# Mutating a nanobody against a DUF2190 family protein

The target was a DUF2190 family protein from an uncultured Desulfovibrio sp.

Target sequence: MQNFVREGRCIDYTPTADVLGGDIVVFPGMIAIASTDIPAGETGACEVNGVYELPKAAEAIAQGTRVYISETVDNNVTTHTATATAGPIYAGIAWETAAQDDAVVEVKINFGAPVAAKAGA

Starting nanobody, numbered sequentially rather than by an antibody scheme: QVQLVESGGGSVQPGESLRLSCQASGRDVRFMIVAWYRQAPGKQRELVARIINVANIYYGDSAWGRFTISRDNTRNTVYLQMTSLNVEDTAVYYCNGMAYDGPGAPKMTSYWGRGTQVTVSS

A model of the two together, with the target as the first chain:
């Protein structure tokens, strides 16, 4: 391959606050899943491909639905939940149907494309 | 090692209140999905309430309007405040926590407490 550089399965990330393994990390144009605990100021690997269980909002999400990330500040900690409600942080596509009372939804992360945002959001 | 310890169960009369506690160790509850389940004799275990964060709380049909789930991050504890109890609320109440268990895990792992008995009788 004349222009191949690397597989691109992971991206390095240097957080400003501690990140636990499995947490969602939000980049400007994508999300990632921390591969390990990453202390503030240290560099660790984050996964950008694959199907992951993400905590979800209390709503049913059908297979193939676009999934977004809602950010919630809770005692000065930002936490992330998957939702079918369109927003600025795109997560990917629901890989299996999740019922309203399911705790998680399987998402193929960074797969597919978000809908265009409305002006004035 | 994530561990969950329930407390606060006991015997009460109909119409009274109880507060159950689920104290977590080995993981910060802010990064867990924590839920209360219950199982009455001869019945299937049912979801009572779940908290992911302050904006994402779910109540099962049996709990809606009477029970409140909340979280105290400084004590690493999740509470279930139960009010207007009746005999049908008699069950063993279990704390469940879900968290990613180890680096790079694509699935969350469930951890269960041993349960606390709640008995409502006249």
């Amino acid at each position: 391959m004349q222009n191949f550089v690397r597989e691109g399965r992971c991206i390095d990330y240097t957080p400003t606050a501690d990140v636990l393994g499995g947490d969602i990390v939000v980049f400007p144009g994508m999300i990632a899943i921390a591969s390990t605990d990453i202390p503030a100021g240290e560099t660790g690997a984050c996964e950008v491909n694959g199907v992951y269980e993400l905590p979800k909002a209390a709503e049913a999400i059908a297979q193939g639905t676009r999934v977004y990330i809602s950010e919630t500040v809770d005692n000065n900690v930002t936490t992330h939940t998957a939702t079918a409600t369109a927003g600025p942080i795109y997560a990917g596509i629901a890989w299996e149907t999740a019922a309203q009372d399911d705790a998680v939804v399987e998402v193929k992360i960074n797969f597919g494309a978000p809908v265009a945002a409305k002006a004035g959001a | 090692q994530v561990q969950l310890v329930e407390s606060g169960g006991g015997s009460v009369q109909p119409g009274e209140s109880l507060r159950l506690s689920c104290q977590a160790s080995g993981r910060d509850v802010r990064f867990m999905i924590v839920a209360w389940y219950r199982q009455a004799p001869g019945k299937q275990r049912e979801l009572v309430a779940r908290i992911i964060n302050v904006a994402n709380i779910y109540y099962g049909d049996s709990a809606w309007g009477r029970f409140t789930i909340s979280r105290d991050n400084t004590r690493n504890t999740v509470y279930l405040q139960m009010t207007s109890l009746n005999v049908e609320d008699t069950a063993v109440y279990y704390c469940n926590g879900m968290a990613y268990d180890g680096p790079g895990a694509p699935k969350m792992t469930s951890y269960w407490g041993r349960g606390t008995q709640v008995t409502v009788s006249s």

All structures and binding outcomes here were predicted by computer, and none was measured in an experiment.

## Y100R

The first mutant, Y100R in CDR3, was predicted to bind better than the starting nanobody. The binder's Tyr100 had rested against the target's Gly22 and hydrogen-bonded to the backbone of target Glu53. Arg100 kept both interactions and added a hydrogen bond to the backbone of Gly22.

Arginine ends in a guanidinium group, whose spread of hydrogen-bond donors suits neighboring backbone carbonyls. Bridging two stretches of the target's main chain probably accounted for the gain. Y100R was carried forward.

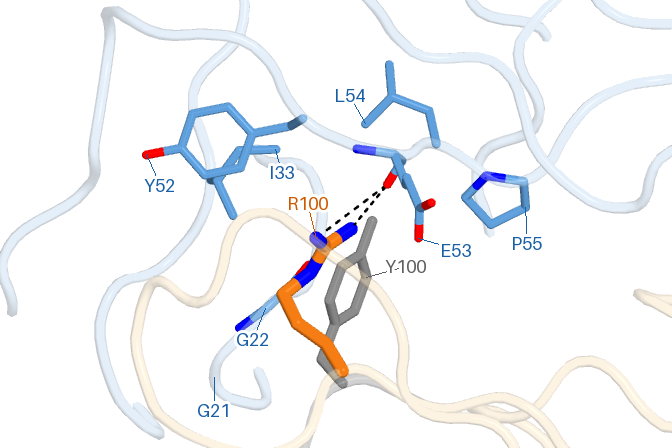
Y100R near target Gly22 and Glu53, with the old side chain in gray, the new one in orange and target residues in blue. Here and below, any dashes link polar atoms that lie close in one sampled model; a bond that most other predictions lack is treated as absent in the text.

## M98Y and R100Q

Combining M98Y and R100Q, both in CDR3, gave a large predicted loss against the best design so far. Binder Met98 had only grazed the target's Ala103 and Val104, while Arg100 had bonded to the backbone of Gly22 and Glu53. The mutant could not be placed reliably on the target, so its contacts were unknown.

Glutamine is shorter than arginine and uncharged, and tyrosine is bulkier and stiffer than methionine. Either change could have disturbed the fit, and neither was kept.

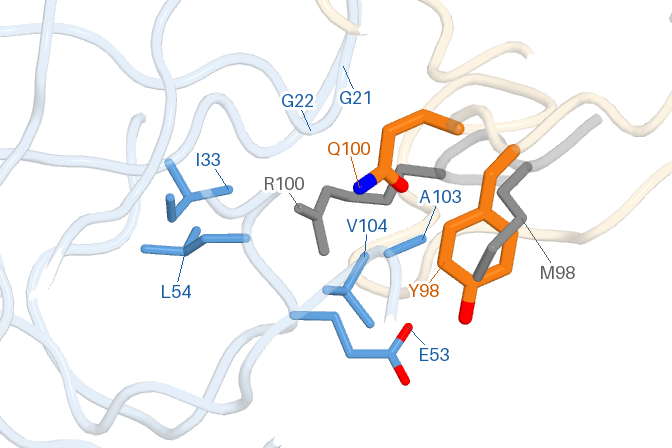
M98Y and R100Q, with target Gly22, Glu53, Ala103 and Val104.

## A55E

The CDR2 mutation A55E was predicted to be harmless, with no clear benefit. The binder's Ala55 had made only faint contact with target Thr72, whereas the longer Glu55 lay against that threonine and hydrogen-bonded to it.

A new hydrogen bond need not pay for itself. A carboxylate gives up favorable interactions with water to make one, which may have cancelled the benefit here. Alanine stayed.

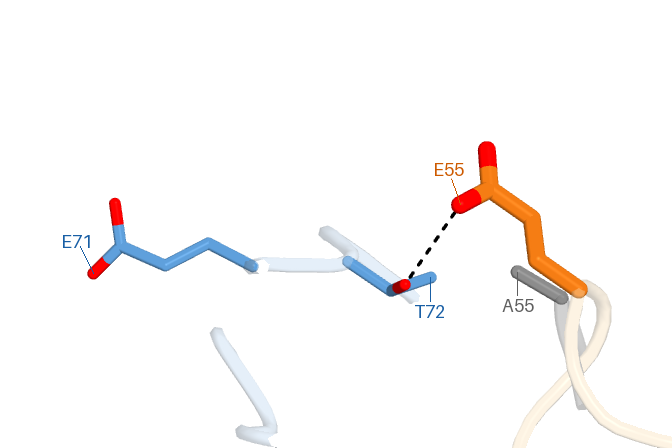
A55E beside target Glu71 and Thr72.

## Y58D

With Y58D, also in CDR2, predicted binding was weaker. The ring of binder Tyr58 had covered the target's Ala58, Gln100 and Asp101, but Asp58 reached only Ala58.

The small side chain left part of this loop surface uncovered, and it put a negative charge in the neighborhood of the target's Asp101. Both effects could have contributed, so a broad, uncharged residue appeared the better match. Tyr58 was retained.

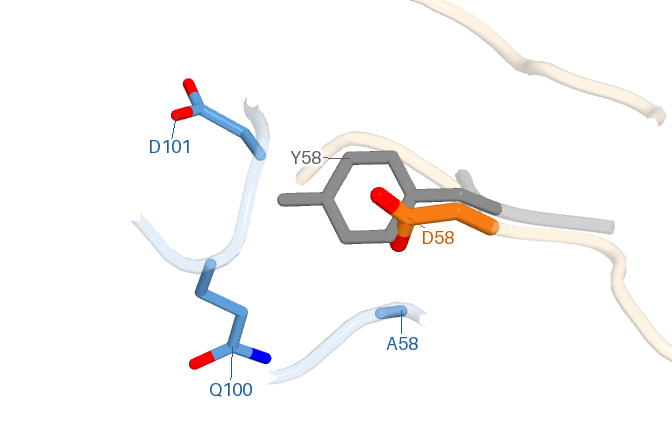
Y58D with target Ala58, Gln100 and Asp101.

## V54I

Predicted binding was essentially unchanged by V54I in CDR2. Binder Val54 had sat at the fringe of the target's Thr72 and Asp74, and Ile54 touched them just as lightly. The extra carbon apparently found no additional surface to bury, and the design kept valine.

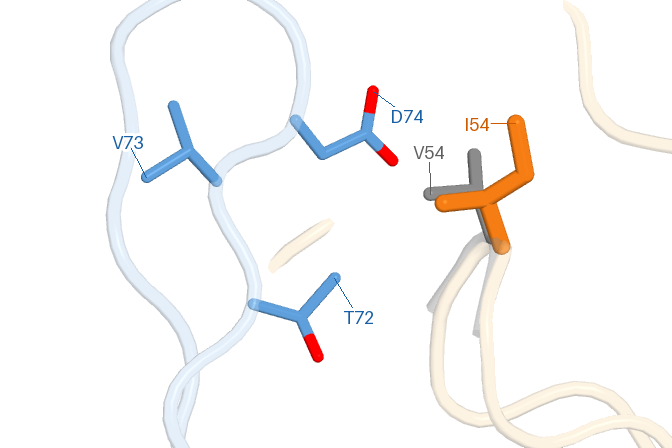
V54I near target Thr72, Val73 and Asp74.

## M32L and R50H

M32L in CDR1 together with R50H in CDR2 produced a predicted gain. Neither methionine nor leucine at binder position 32 made lasting contact with the target. Arg50 had touched target Ala103 and hydrogen-bonded to the backbone of Asp101, and His50 kept only the Ala103 contact.

Other parts of the interface shifted. In CDR1, Arg30 settled against target Asp74 and bonded to its backbone, and Phe31 reached target Thr79. In CDR3, Gly104 lost its main-chain hydrogen bond with target Ser35.

The improvement may therefore have come from a reseating that favored CDR1, through altered loop shape, a more compact residue at position 50, or both. Neither mutation was tested alone, and both were carried forward.

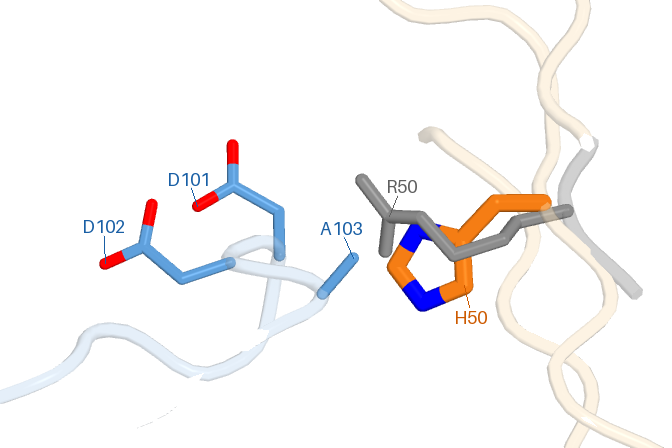
R50H beside target Asp101, Asp102 and Ala103.

## H50V and I57G

The CDR2 double mutant H50V and I57G was predicted to bind far worse than the best design so far. Binder His50 had lain against target Ala103, and Ile57 had just brushed target Ala58. No dependable bound arrangement emerged for the mutant.

Valine might have been too short to replace histidine, or glycine might have made CDR2 too flexible. A residue with little target contact can still support its own loop, but the two effects could not be separated. Both mutations were dropped.

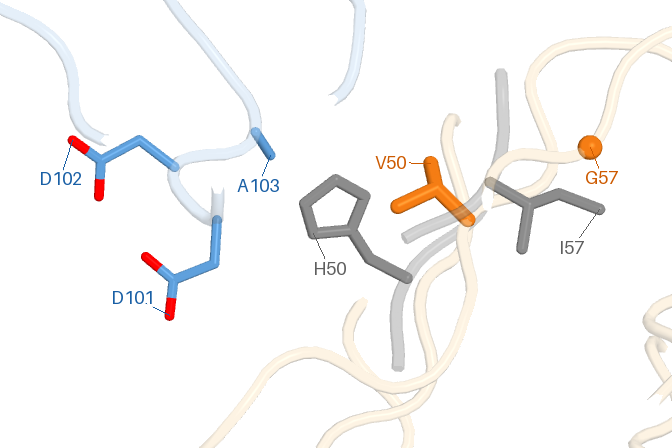
H50V and I57G, with target Asp101, Asp102 and Ala103.

## N56L

N56L in CDR2 was predicted to be very harmful. The binder's Asn56 had both touched and hydrogen-bonded to target Thr81. Leu56 contacted Thr81 and Ala57, but its hydrocarbon side chain could not make the bond.

The losses spread along the binder: Asn53 no longer bonded to Thr81, Ile52 left target Ala103, and Phe31 left target Thr79. Leucine is close to asparagine in size, which suggested that the polar amide helped to position this region. Asn56 remained.

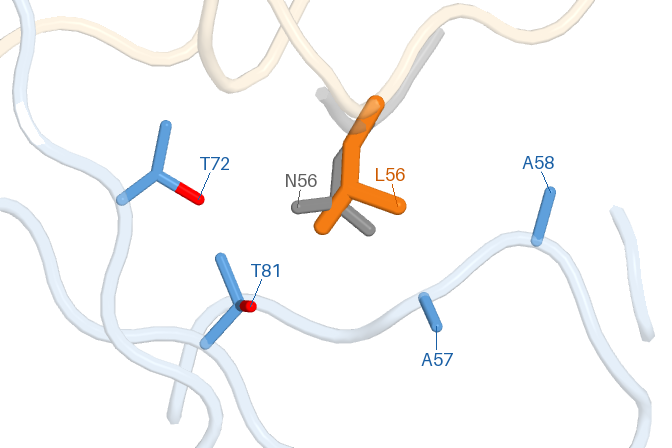
N56L among target Ala57, Ala58, Thr72 and Thr81.

## F31I

Predicted binding was much weaker after F31I in CDR1. Binder Phe31 had spread across the target's Leu20, Asp23, Val77 and Thr79, whereas Ile31 held no consistent contact at all.

The neighboring Arg30 gave up its interactions with target Asp74 and Asn75, instead touching Leu20 and forming a salt bridge with Asp23. Binder His50 also picked up target Asp101, but these additions did not compensate. Hydrophobicity alone seemed insufficient at position 31, where the patch probably needed the reach and flat face of a ring. Phenylalanine was kept.

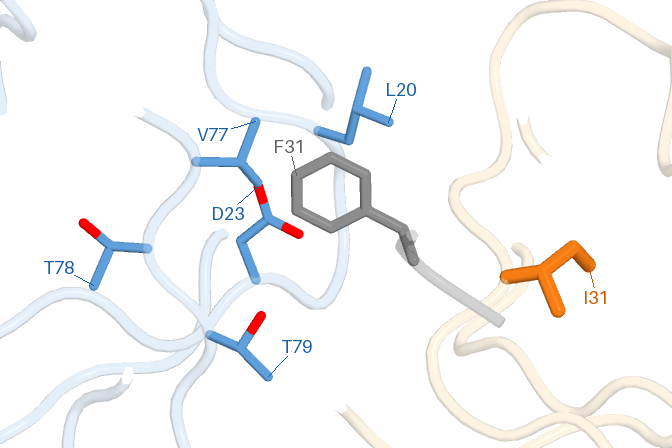
F31I with target Leu20, Asp23, Val77 and Thr79.

## R100F and P103T

The CDR3 pair R100F and P103T led to a predicted loss. Binder Arg100 had been contacting the target's Gly22 and Ile33 and bonding to the backbone of Gly22 and Glu53. Phe100 retained only the contact with Gly22. Proline and threonine at binder position 103 were both marginal neighbors of target Ser35.

Elsewhere, binder Phe31 lost contact with target Asp23, Asn53 lost its bond to Thr81, and Met108 no longer lay against Glu53. Phenylalanine's lack of side-chain donors was a plausible cause, consistent with Y100R, although removing proline could also have loosened the loop. Neither mutation was adopted.

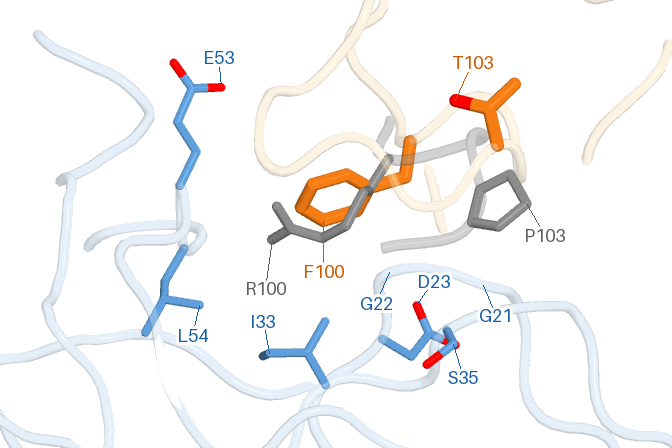
R100F and P103T, with target Gly22, Ile33, Ser35 and Glu53.

## I52V

The I52V mutation in CDR2 was predicted to be helpful. Binder Val52 touched the target's Pro55 and Ala103, just as Ile52 had, so its own contacts did not explain the result.

Its neighbors did gain: His50 reached target Asp101, and Asn53 formed a hydrogen bond with target Thr72. Removing a single carbon may have let CDR2 settle more closely while preserving the hydrophobic contact. I52V joined Y100R, M32L and R50H in the best design so far.

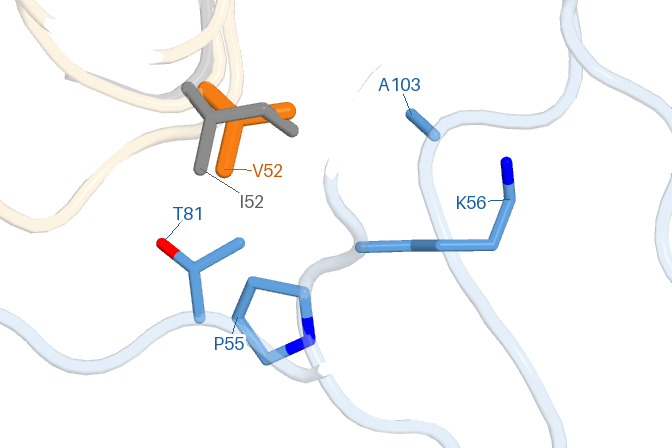
I52V near target Pro55, Lys56, Thr81 and Ala103.

## A55E with Val52 present

Applied to this updated design, A55E made no appreciable difference to predicted binding. As before, binder Glu55 turned alanine's glancing contact with target Thr72 into a closer one with a hydrogen bond. The same result in two backgrounds suggested that this bond was worth little overall, and Ala55 stayed.

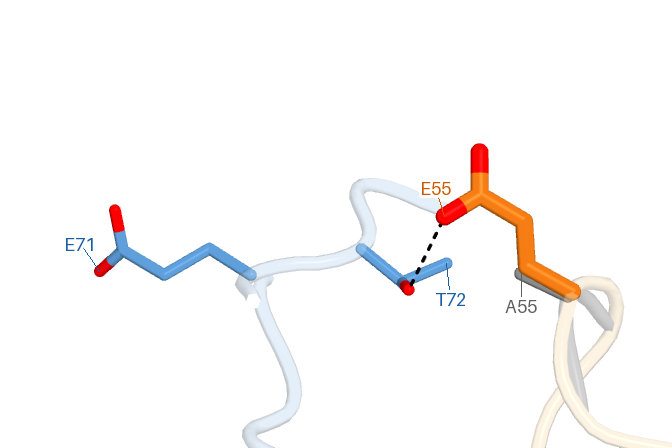
A55E next to target Glu71 and Thr72.

## I33L

The CDR1 mutant I33L was predicted to bind worse. Isoleucine and leucine at binder position 33 both contacted the target's Pro55 and Ala103, so a change of partners could not account for the loss.

The two residues are isomers, with isoleucine branching nearer the backbone. That shape may have fitted the patch more snugly or supported the nanobody's local conformation better. Ile33 was retained.

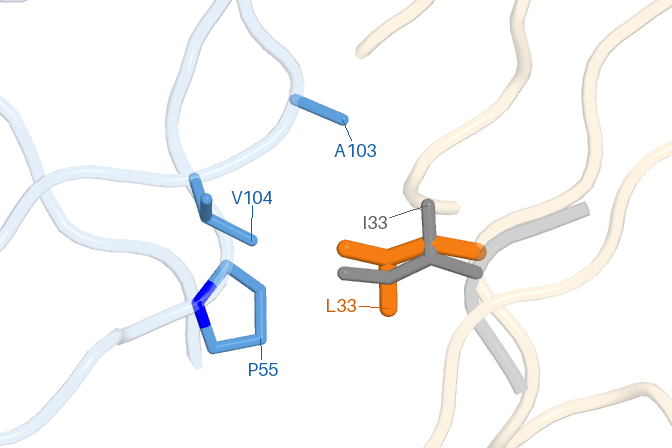
I33L with target Pro55, Ala103 and Val104.

## N56K

A large predicted loss followed N56K in CDR2. Binder Lys56 still touched the target's Ala57 and Thr81, but it lacked the hydrogen bond that Asn56 had made with Thr81. Binder Val52 also lost contact with target Ala103, and Met108 no longer rested against Glu53.

Lysine can donate hydrogen bonds, but its charged tip sits on a long, flexible chain. Together with N56L, this suggested that the site needed a polar group at the right distance. The mutation was discarded.

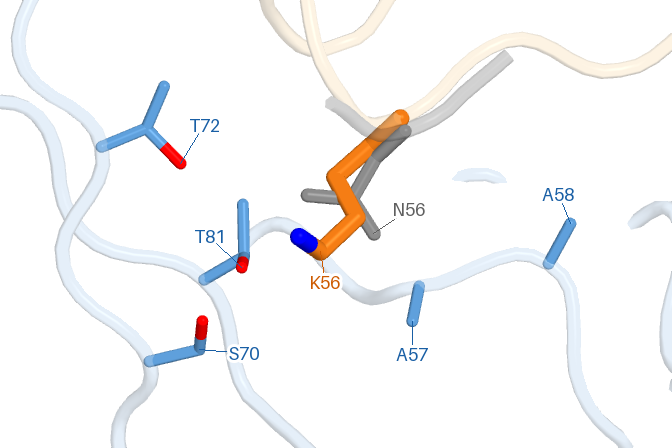
N56K among target Ala57, Ser70, Thr72 and Thr81.

## N56G

N56G, at the same CDR2 position, left predicted binding far weaker than in the best design so far. Without a side chain, binder Gly56 kept none of asparagine's steady contact with target Ala57 and Thr81. Binder Asn53 also came away from target Thr72, and framework Asn73 lost its hydrogen bond to target Asn75.

Excess bulk could not explain this loss. Leucine, lysine and glycine all lacked the bond to Thr81, making it the likeliest common cause. Asn56 was kept.

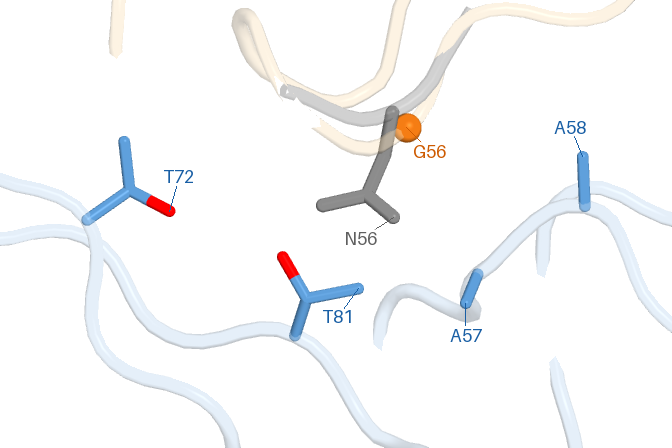
N56G with target Ala57, Ala58, Thr72 and Thr81.

## The resulting design and what the target favored

The best design overall carried M32L, R50H, I52V and Y100R. It was predicted to bind far better than the starting nanobody, with a confidently modelled interface.

Final sequence: QVQLVESGGGSVQPGESLRLSCQASGRDVRFLIVAWYRQAPGKQRELVAHIVNVANIYYGDSAWGRFTISRDNTRNTVYLQMTSLNVEDTAVYYCNGMARDGPGAPKMTSYWGRGTQVTVSS

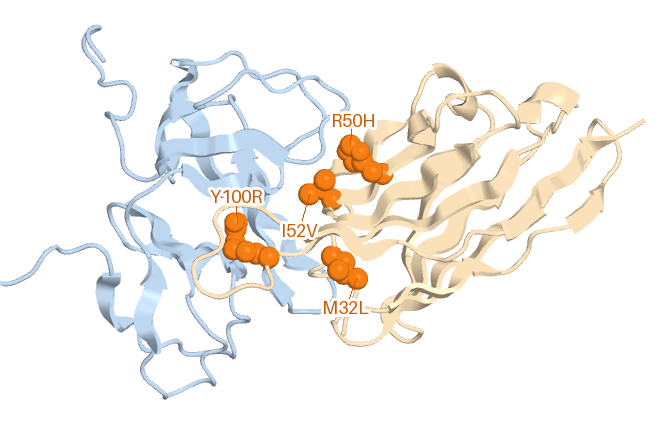
The whole final complex, with the target in pale blue, the binder in pale orange and side chains that differ from the start as orange spheres.

The predictions favored broad aromatic side chains at two binder positions: Phe31 over the target's Leu20, Asp23, Val77 and Thr79, and Tyr58 over its Ala58, Gln100 and Asp101. Against target Pro55 and Ala103, they preferred the beta-branched Ile33 and Val52. His50 fitted alongside, though its benefit was seen only together with Leu32.

The favored polar residues were Asn56, whose short amide reached target Thr81, and Arg100, which bridged the backbone of target Gly22 and Glu53. The final model also relied on contacts never tested by mutation: binder Asn53 bonded to target Thr72, Thr79 and Thr81, framework Arg71 formed a salt bridge with Asp74, and the backbone of Pro106 and Met108 bonded to Glu53.

Larger side chains at binder positions 54 and 55 offered no clear predicted gain. Above all, the predictions argued against replacing Asn56, trading the rings at positions 31 and 58 for smaller side chains, or assuming that leucine could stand in for Ile33.